Researcher: The target is gamma-glutamylcyclotransferase from Rhodanobacteraceae.

Target sequence: MATLRYFAYGSNMLRERLVARVSTARAVAVGVVRDFRLDFAKVSVDHSGKGDMVSSPGGEVWGVLYEFDASQKADLDKHEGPHYRAQEVVVATPSGDETAWAYMADPQRRDPSNVPYDWYLALIVAGARQGGLPEAYIQALEATTFHVHGDEEWKERKNALAALAAAGMTGVLDEMRQREVLITGG

Starting minibinder: NEFEEDIEEFADDDPQYPQKYWLRYVVEELLKIKGGEEYIRELLKRLKAAGSNEEKDDILFEAYKYIKSQ

In silico complex, binder last:
Amino acid sequence: MATLRYFAYGSNMLRERLVARVSTARAVAVGVVRDFRLDFAKVSVDHSGKGDMVSSPGGEVWGVLYEFDASQKADLDKHEGPHYRAQEVVVATPSGDETAWAYMADPQRRDPSNVPYDWYLALIVAGARQGGLPEAYIQALEATTFHVHGDEEWKERKNALAALAAAGMTGVLDEMRQREVLITGG
Amino acid sequence: NEFEEDIEEFADDDPQYPQKYWLRYVVEELLKIKGGEEYIRELLKRLKAAGSNEEKDDILFEAYKYIKSQ
Repeated sequence: MATLRYFAYGSNMLRERLVARVSTARAVAVGVVRDFRLDFAKVSVDHSGKGDMVSSPGGEVWGVLYEFDASQKADLDKHEGPHYRAQEVVVATPSGDETAWAYMADPQRRDPSNVPYDWYLALIVAGARQGGLPEAYIQALEATTFHVHGDEEWKERKNALAALAAAGMTGVLDEMRQREVLITGG
Repeated sequence: NEFEEDIEEFADDDPQYPQKYWLRYVVEELLKIKGGEEYIRELLKRLKAAGSNEEKDDILFEAYKYIKSQ
């Protein structure tokens, strides 16, 4: 079976979330893409910020390198939607450099003033912890400004909570919300 | 709001384009802006005339950008 490499740097780092969409996905390594930085400027269909990688000399984006059956590439593309574009990137891993697919925002669908919803950021922090990304990088993710999203009926919020529960990581979201209260209540 | 029926009549037949959710957001934000009701009426006309989900999505994103510029 032919396989493809996929560099997950956003909410798909969390295995339980990715496997729900791409059932053949398997984590291969922690990796880093150099000369890029992470932001949350991609405008989502729910108006919140989603992850993007943008050119940034000297920057780094950490993530999890997955492999999956090539027959599921269309499934992955579909779940990413029309405003992410798949591009090949070079991922540095402990075993050397690999080429992998990554999804980056359509430049015309970016809003640098946007921020992610709490459940979306929680998926990223959880995936980074699960994958064993560098602690300093995880701390930077945890410091990201976010919006608390109260729409309990939004399907992507429900899906995010289910993935966190499946991973045994519901505490990530609770910790984020408690930290926000202490800072603003302060 | 006076546009609730227009929102509910809006078809939402492609999961890649959850456009009713986006339309509700745009209408609610435009109602907070002076002249926003006029924008909504024109927006709804354009959405009804649109020939594809991609065209509707572009129209809604144009409204999003307008809202953010206020």

Modeller: All structures and outcomes here are computed predictions, judged at the binding interface, rather than measurements.

Researcher: The first step is Val26Asp + Glu54Asp, in the binder's second and fourth helices. Neither original residue keeps up a contact with the target. What happens?

Modeller: The modelled interface improves, and this becomes the template for further mutations. Asp26 hydrogen-bonds to the target's His47, while Asp54 stays unengaged. The binder also repositions: its Tyr25 gains contacts with target Asp46 and His149, and its Gln16 loses a hydrogen bond to the backbone of target Lys78. A carboxylate suits histidine, so Asp26 plausibly helps, though neither mutation is isolated.

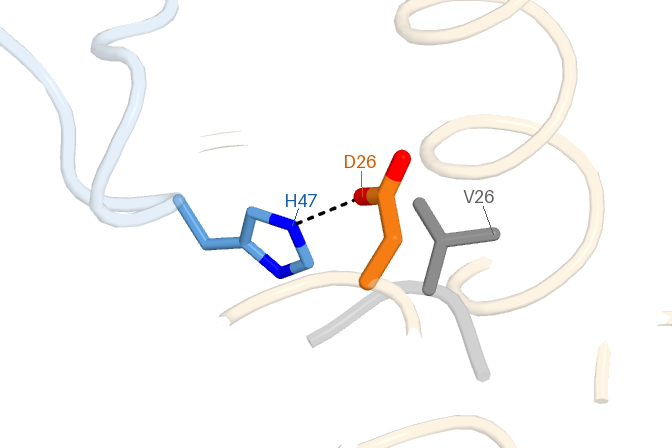
Val26Asp beside target His47, with the old side chain gray, the new one orange and target residues blue. Here and below, any dashes link polar atoms that lie close in one sampled model; only those that persist from model to model count as bonds in the text.

Researcher: Next is Glu29Thr + Phe61Ser. Glu29, in the second helix, lies against the target's His47, and Phe61, in the fourth, against its Val43, Gln108 and Arg109.

Modeller: The pair underperforms badly in silico and yields no reliable binding arrangement. Serine cannot cover the surface a phenyl ring does, which is a likely cause, although Thr29 may contribute.

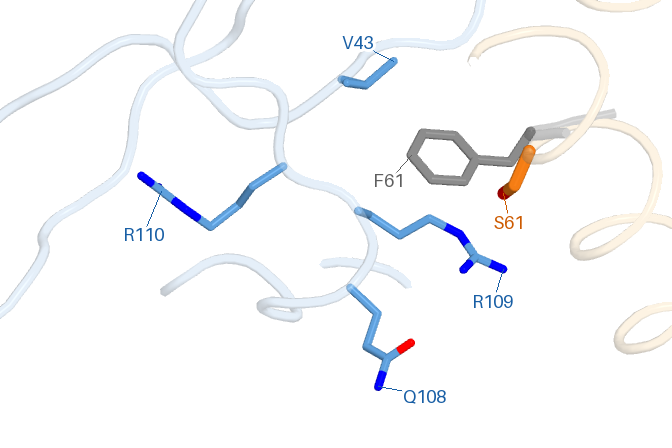
Phe61Ser, laid onto the earlier design's pose, with target Val43, Gln108 and Arg109.

Researcher: What about Gln19Tyr + Tyr64Arg? Gln19, in the second helix, has no lasting target contact. Tyr64, in the fourth, rests against the target's Val43, His47 and Asp111 and hydrogen-bonds to Asp111 and Asn114.

Modeller: Predicted affinity is far lower, and the binder's placement becomes uncertain. Arginine could in principle pair with that aspartate, but probably cannot reproduce tyrosine's fit. Tyr19's share is unknown.

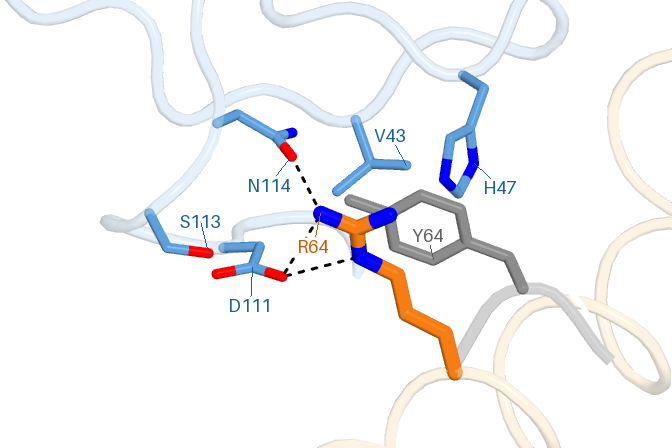
Tyr64Arg with target Val43, His47, Asp111 and Asn114.

Researcher: And Trp22Tyr + Glu42Arg? Trp22, in the second helix, leans on the target's Val45. Glu42, in the third, lies outside the interface.

Modeller: That is inferior by the score. Tyr22 still meets the valine, and Arg42 finds no partner. The smaller ring may cover this hydrophobic spot less well, but this step cannot separate the mutations.

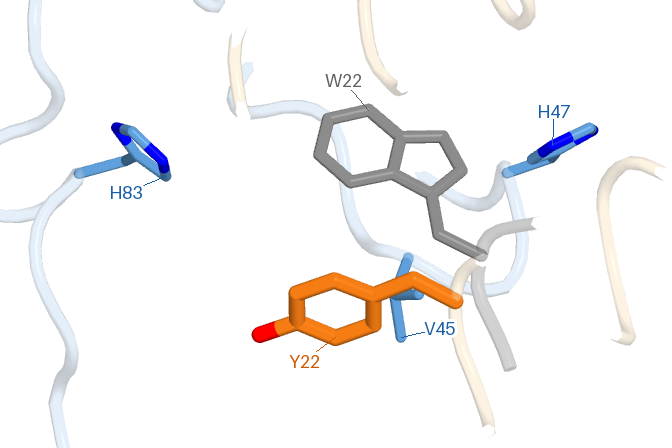
Trp22Tyr with target Val45, His47 and His83.

Researcher: Then Tyr17Gln + Trp22Ile. Tyr17, in a binder loop, sits against the target's Pro82, and Trp22 against its Val45.

Modeller: The modelled interface deteriorates sharply. Gln17 lets go of the proline, while Ile22 touches target Val45 and Trp154. The binder moves, linking its Lys68 to target Asp111 and Ser113 but losing contacts from its Tyr25, Asp57 and Tyr64. Removing both aromatic rings may unsettle how it sits.

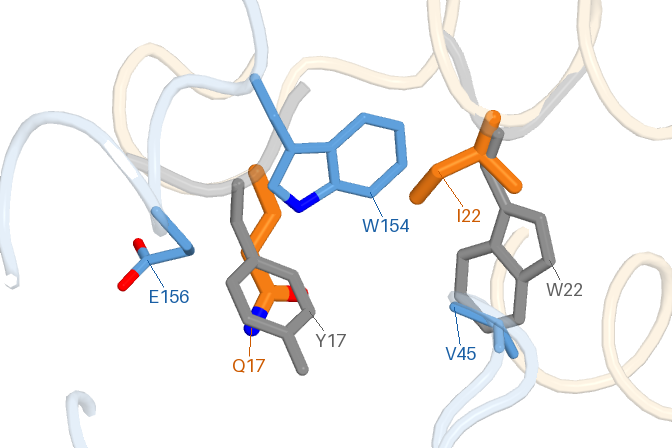
Tyr17Gln + Trp22Ile, with the old binder laid onto the new pose, near target Val45, Trp154 and Glu156.

Researcher: How does Tyr17Phe do alone, at that same contact with target Pro82?

Modeller: It is about level by the score, so the template keeps tyrosine. Phe17 only grazes the proline, and the binder's Trp22 gains contact with target His83 as its Asp57 loses packing there. The hydroxyl appears dispensable.

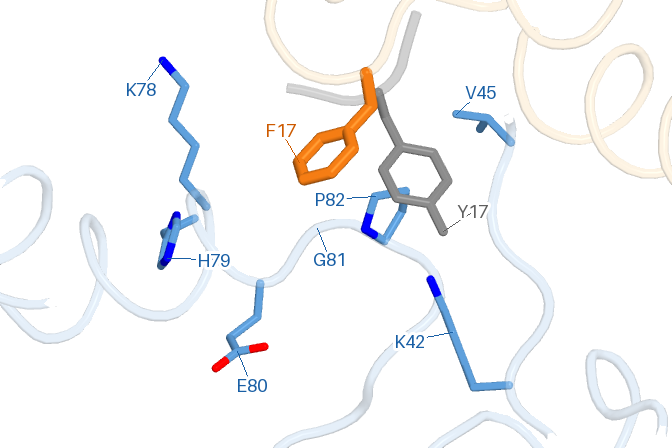
Tyr17Phe with target Lys78, Gly81 and Pro82.

Researcher: Now Tyr25Gly + Glu29Gln, both in the second helix. Tyr25 lies against the target's Asp46 and His47 and hydrogen-bonds to its His149 and Asp151. Glu29 also touches that His47.

Modeller: Predicted affinity is much lower. Gly25 hardly reaches the histidine, and Gln29 disengages. New contacts from binder Tyr21 to target Asp46 and binder Lys68 to target Asp111 do not compensate. I suspect mainly the glycine, which removes both ring and hydroxyl and tends to weaken helices.

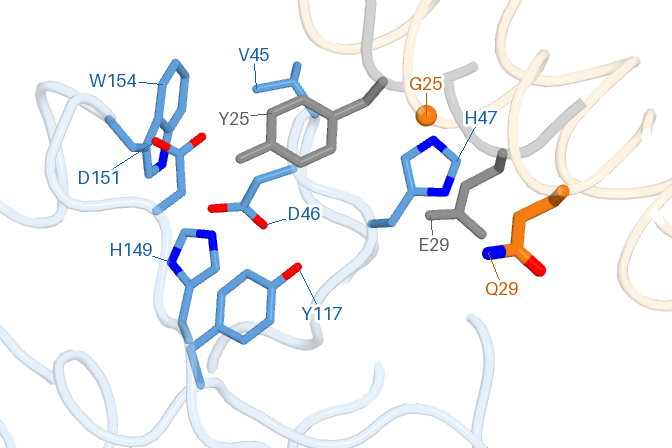
Tyr25Gly + Glu29Gln with target Asp46, His47, His149 and Asp151.

Researcher: What of Pro15Leu + Glu29Asp? Pro15, in the loop, brushes the target's Lys155, while Glu29 rests on its His47.

Modeller: The modelled interface holds roughly steady, and neither mutation is kept. Leu15 has no regular partner, while Asp29 touches and hydrogen-bonds to the histidine. Binder Tyr17 trades target Pro82 for Lys155, and binder Trp22 adds target Val43 and Ser44. An extra hydrogen bond need not bring a net gain.

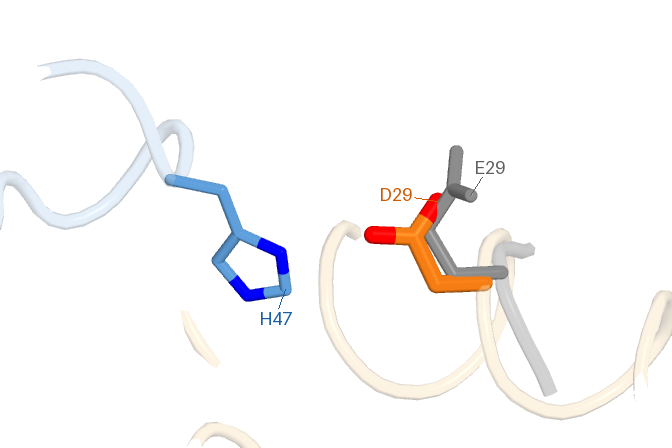
Glu29Asp beside target His47.

Researcher: Next, Tyr64Asn + Lys68Asp in the fourth helix. Tyr64 spans the target's Val43, His47, Asp111 and Asn114, and Lys68 lightly touches its Asp111 and Ser113.

Modeller: This is far inferior by the score, with no dependable placement of the binder. Asparagine is probably too short to span that site, and Asp68 might repel the target's Asp111.

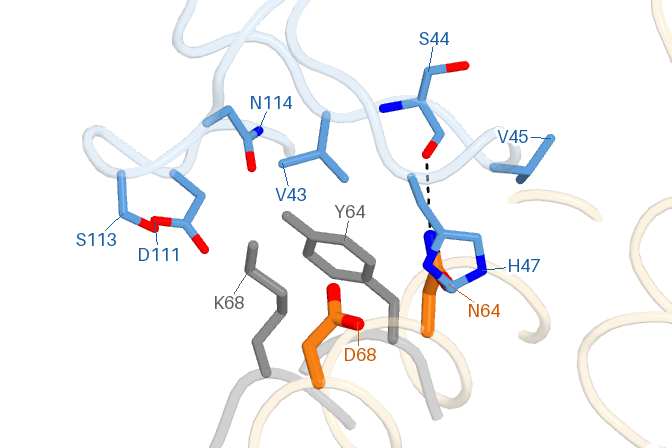
Tyr64Asn + Lys68Asp with target Val43, His47, Asp111, Ser113 and Asn114.

Researcher: And Tyr64Thr + Ile67Gln? Tyr64 has those same partners, and Ile67, a helical turn away, just reaches the target's His47.

Modeller: It underperforms heavily in silico, again without a trustworthy docking position. Threonine retains a hydroxyl, but holds it close to the backbone, presumably short of tyrosine's partners. Gln67 could add to the loss.

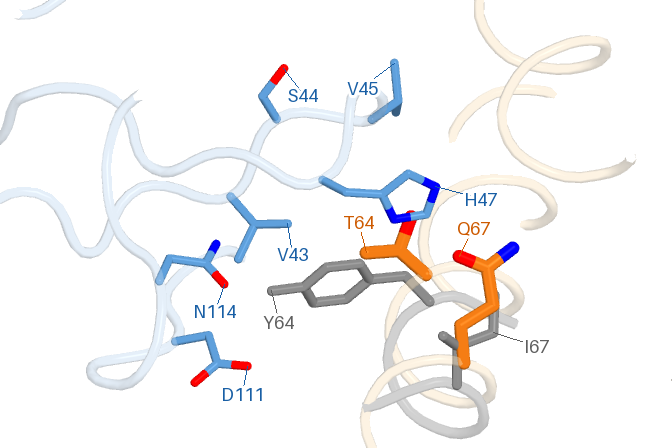
Tyr64Thr + Ile67Gln with target Val43, His47, Asp111 and Asn114.

Researcher: What does Asp26Ser do? Asp26 hydrogen-bonds to the target's His47.

Modeller: Predicted affinity is lower. Ser26 still makes that bond, and binder Trp22 gains contact with target His83. The carboxylate may simply be a better partner for histidine than a neutral hydroxyl.

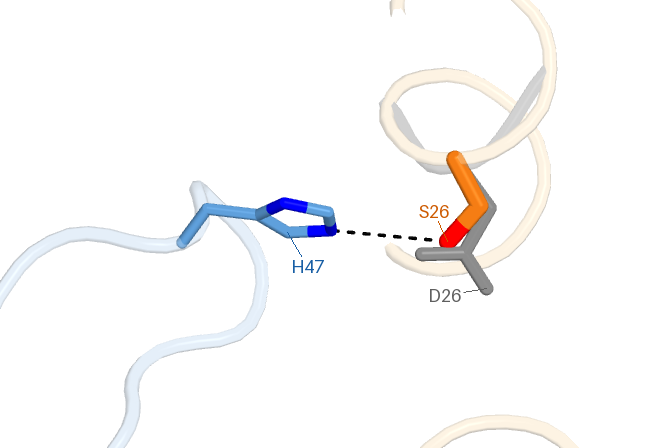
Asp26Ser beside target His47.

Researcher: Take Tyr64Gln alone, replacing the ring that bonds to the target's Asp111 and Asn114 and touches its Val43 and His47.

Modeller: The modelled interface deteriorates greatly. Gln64 keeps the histidine contact and hydrogen-bonds to the backbone of target Ser44, but loses the other three partners. Binder Lys68 picks up target Asn114, and binder Trp22 meets target His83, without making up the difference. This isolates Tyr64 as important, probably for combining broad packing with a far-reaching hydroxyl.

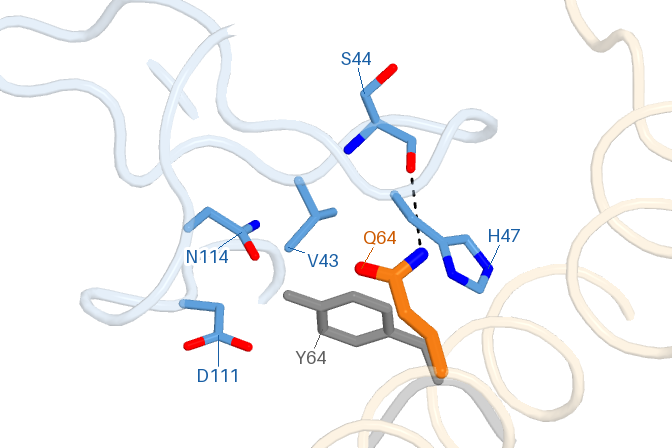
Tyr64Gln with target Val43, Ser44, His47, Asp111 and Asn114.

Researcher: How about Pro15Glu + Tyr64Leu? Pro15 skims the target's Lys155, and Tyr64 fills the site between its Val43 and Asn114.

Modeller: By the score it is greatly inferior, and no convincing complex emerges. Leucine offers hydrophobic bulk but neither a flat ring nor side-chain hydrogen bonds. That fits the other losses at position 64, though Glu15 is not separately tested.

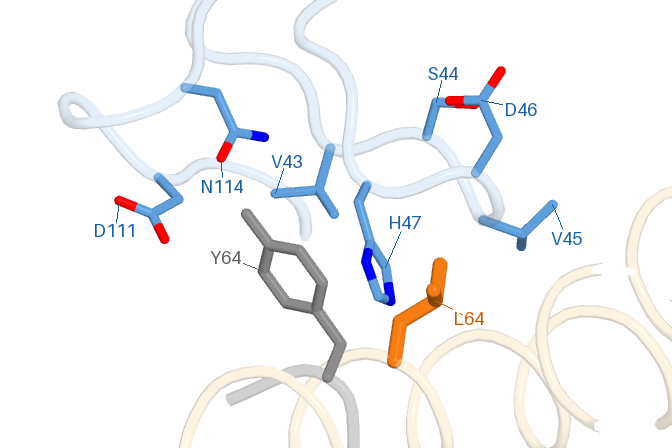
Tyr64Leu with target Val43, His47, Asp111 and Asn114.

Researcher: Then Gln19Asn, in the second helix, where glutamine has no persistent target partner.

Modeller: It outperforms the template in silico and replaces it. Asn19 does not engage the target either, so the contacts do not explain the gain.

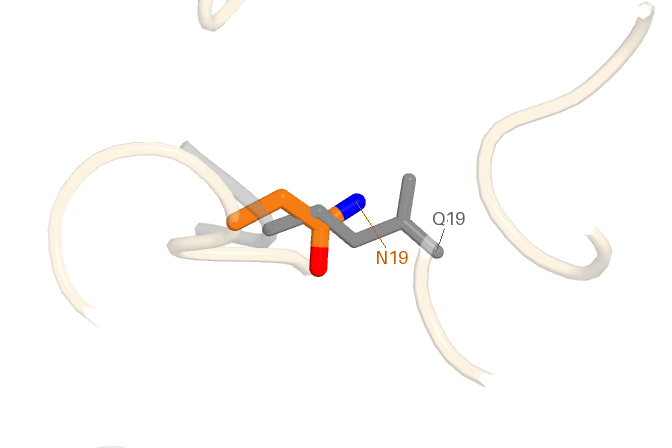
Gln19Asn, with no target residue close enough to be drawn.

Researcher: Next comes Tyr21Met + Glu29Ala in that helix. Tyr21 sits against the target's Trp154, and Glu29 against its His47.

Modeller: Predicted affinity is higher, and both mutations join the template. Met21 retains the tryptophan contact, while Ala29 only skims the histidine. Flexible methionine may settle well against the indole ring, and alanine favors helices, but neither can be credited alone.

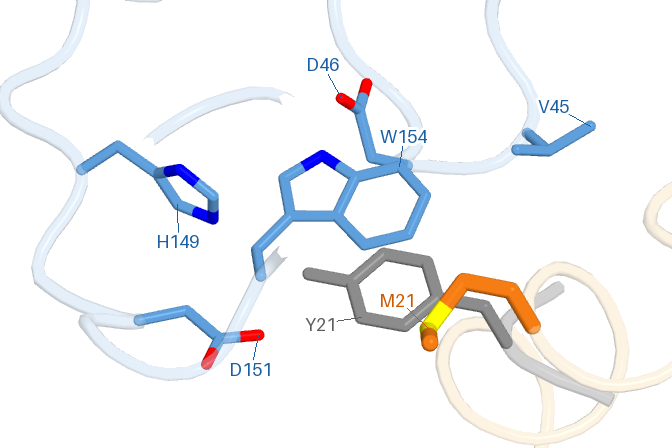
Tyr21Met with target Val45, Asp46 and Trp154.

Researcher: What about Glu42Arg by itself, at that third-helix position outside the interface?

Modeller: Predicted affinity is essentially unchanged, and Glu42 stays. Arg42 again finds no partner. This points to Trp22Tyr as the cause of the earlier pair's decline, although the template has since changed.

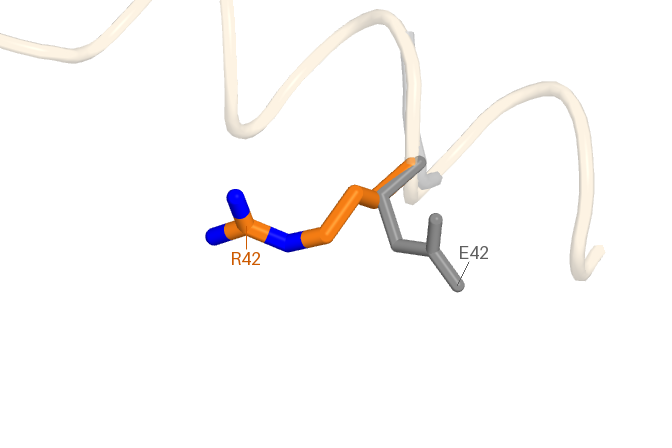
Glu42Arg, with no target residue near enough to be shown.

Researcher: And Trp22Phe + Asp26Gln? Trp22 rests on the target's Val45, and Asp26 hydrogen-bonds to its His47.

Modeller: The pair underperforms by a wide margin in silico. Phe22 touches both target residues, Gln26 keeps the hydrogen bond, and binder Lys68 gains a salt bridge to target Asp111. So missing contacts do not explain it. A smaller side chain at 22 and a lost charge at 26 both echo earlier declines, and either could be responsible.

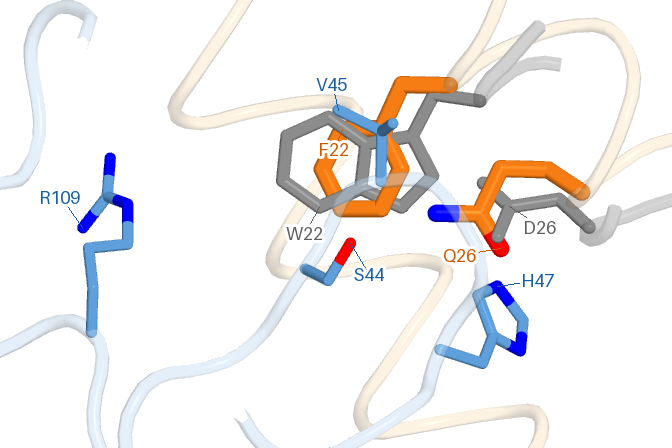
Trp22Phe + Asp26Gln with target Val45 and His47.

Researcher: What happens with Phe61Trp? In this template, Phe61 lies against the target's Val43 and Arg109.

Modeller: The modelled interface deteriorates, so phenylalanine stays. Trp61 keeps both partners, adds target Gln108 and hydrogen-bonds to its backbone. Binder Trp22 also gains target Val43, Ser44 and His47. The added contacts do not account for the decline, though the larger ring may fit awkwardly.

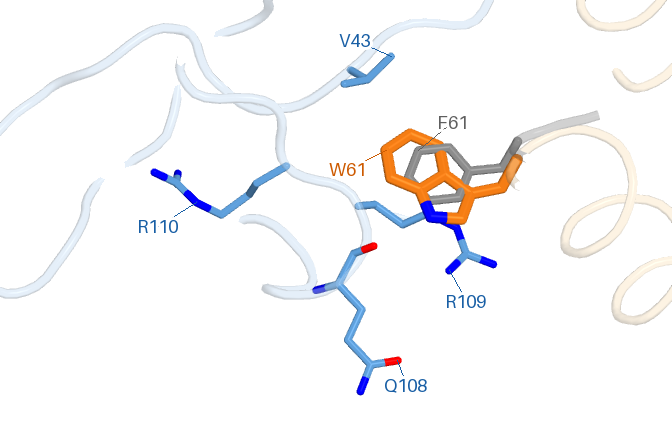
Phe61Trp with target Val43, Gln108 and Arg109.

Researcher: Which design comes out best overall?

Modeller: The one carrying Gln19Asn + Tyr21Met + Val26Asp + Glu29Ala + Glu54Asp. It is far superior to the start by the score, and its interface is predicted with confidence.

Final sequence: NEFEEDIEEFADDDPQYPNKMWLRYDVEALLKIKGGEEYIRELLKRLKAAGSNDEKDDILFEAYKYIKSQ

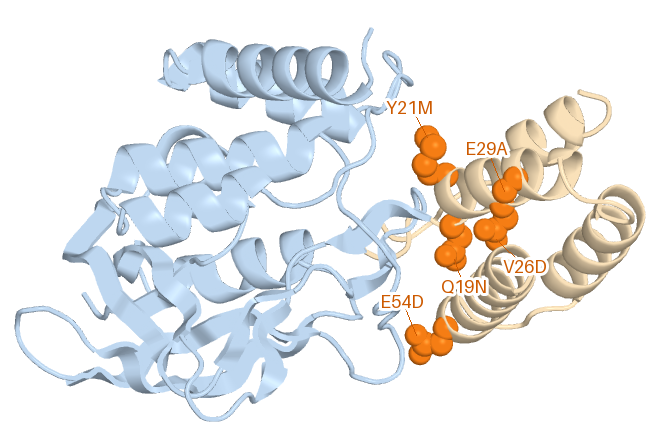
The whole final complex, with the target pale blue, the binder pale orange and side chains that differ from the start as orange spheres.

Researcher: So what does this target want from a binder?

Modeller: The predictions favor two helices presenting well-fitted aromatic residues alongside acidic ones. In the binder's fourth helix, the clearest preference is Tyr64, resting against target Val43 and His47 while bonding to Asp111 and Asn114. Position 61 favors a medium-sized ring, phenylalanine, against target Val43 and Arg109. Binder Asp57 and Asp58 form salt bridges to that arginine, and Asp57 also bonds to target His83, though neither is varied here.

In the second helix, the predictions favor aspartate at 26 for target His47 and tryptophan at 22 over target Val45. They also favor Tyr25, which reaches target His149 and Asp151, although its only replacement comes in a pair. Methionine at 21 suits target Trp154, position 29 can be small, and Asn19 helps for reasons the contacts do not show. In the loop, either tyrosine or phenylalanine serves at 17, near target Pro82.

The predictions argue against non-aromatic replacements at 64, shrinking 22 or 25, removing the charge at 26, and making 61 much smaller or larger. They also caution against choosing a side chain just because it adds contacts, since several variants gain some and still fare worse.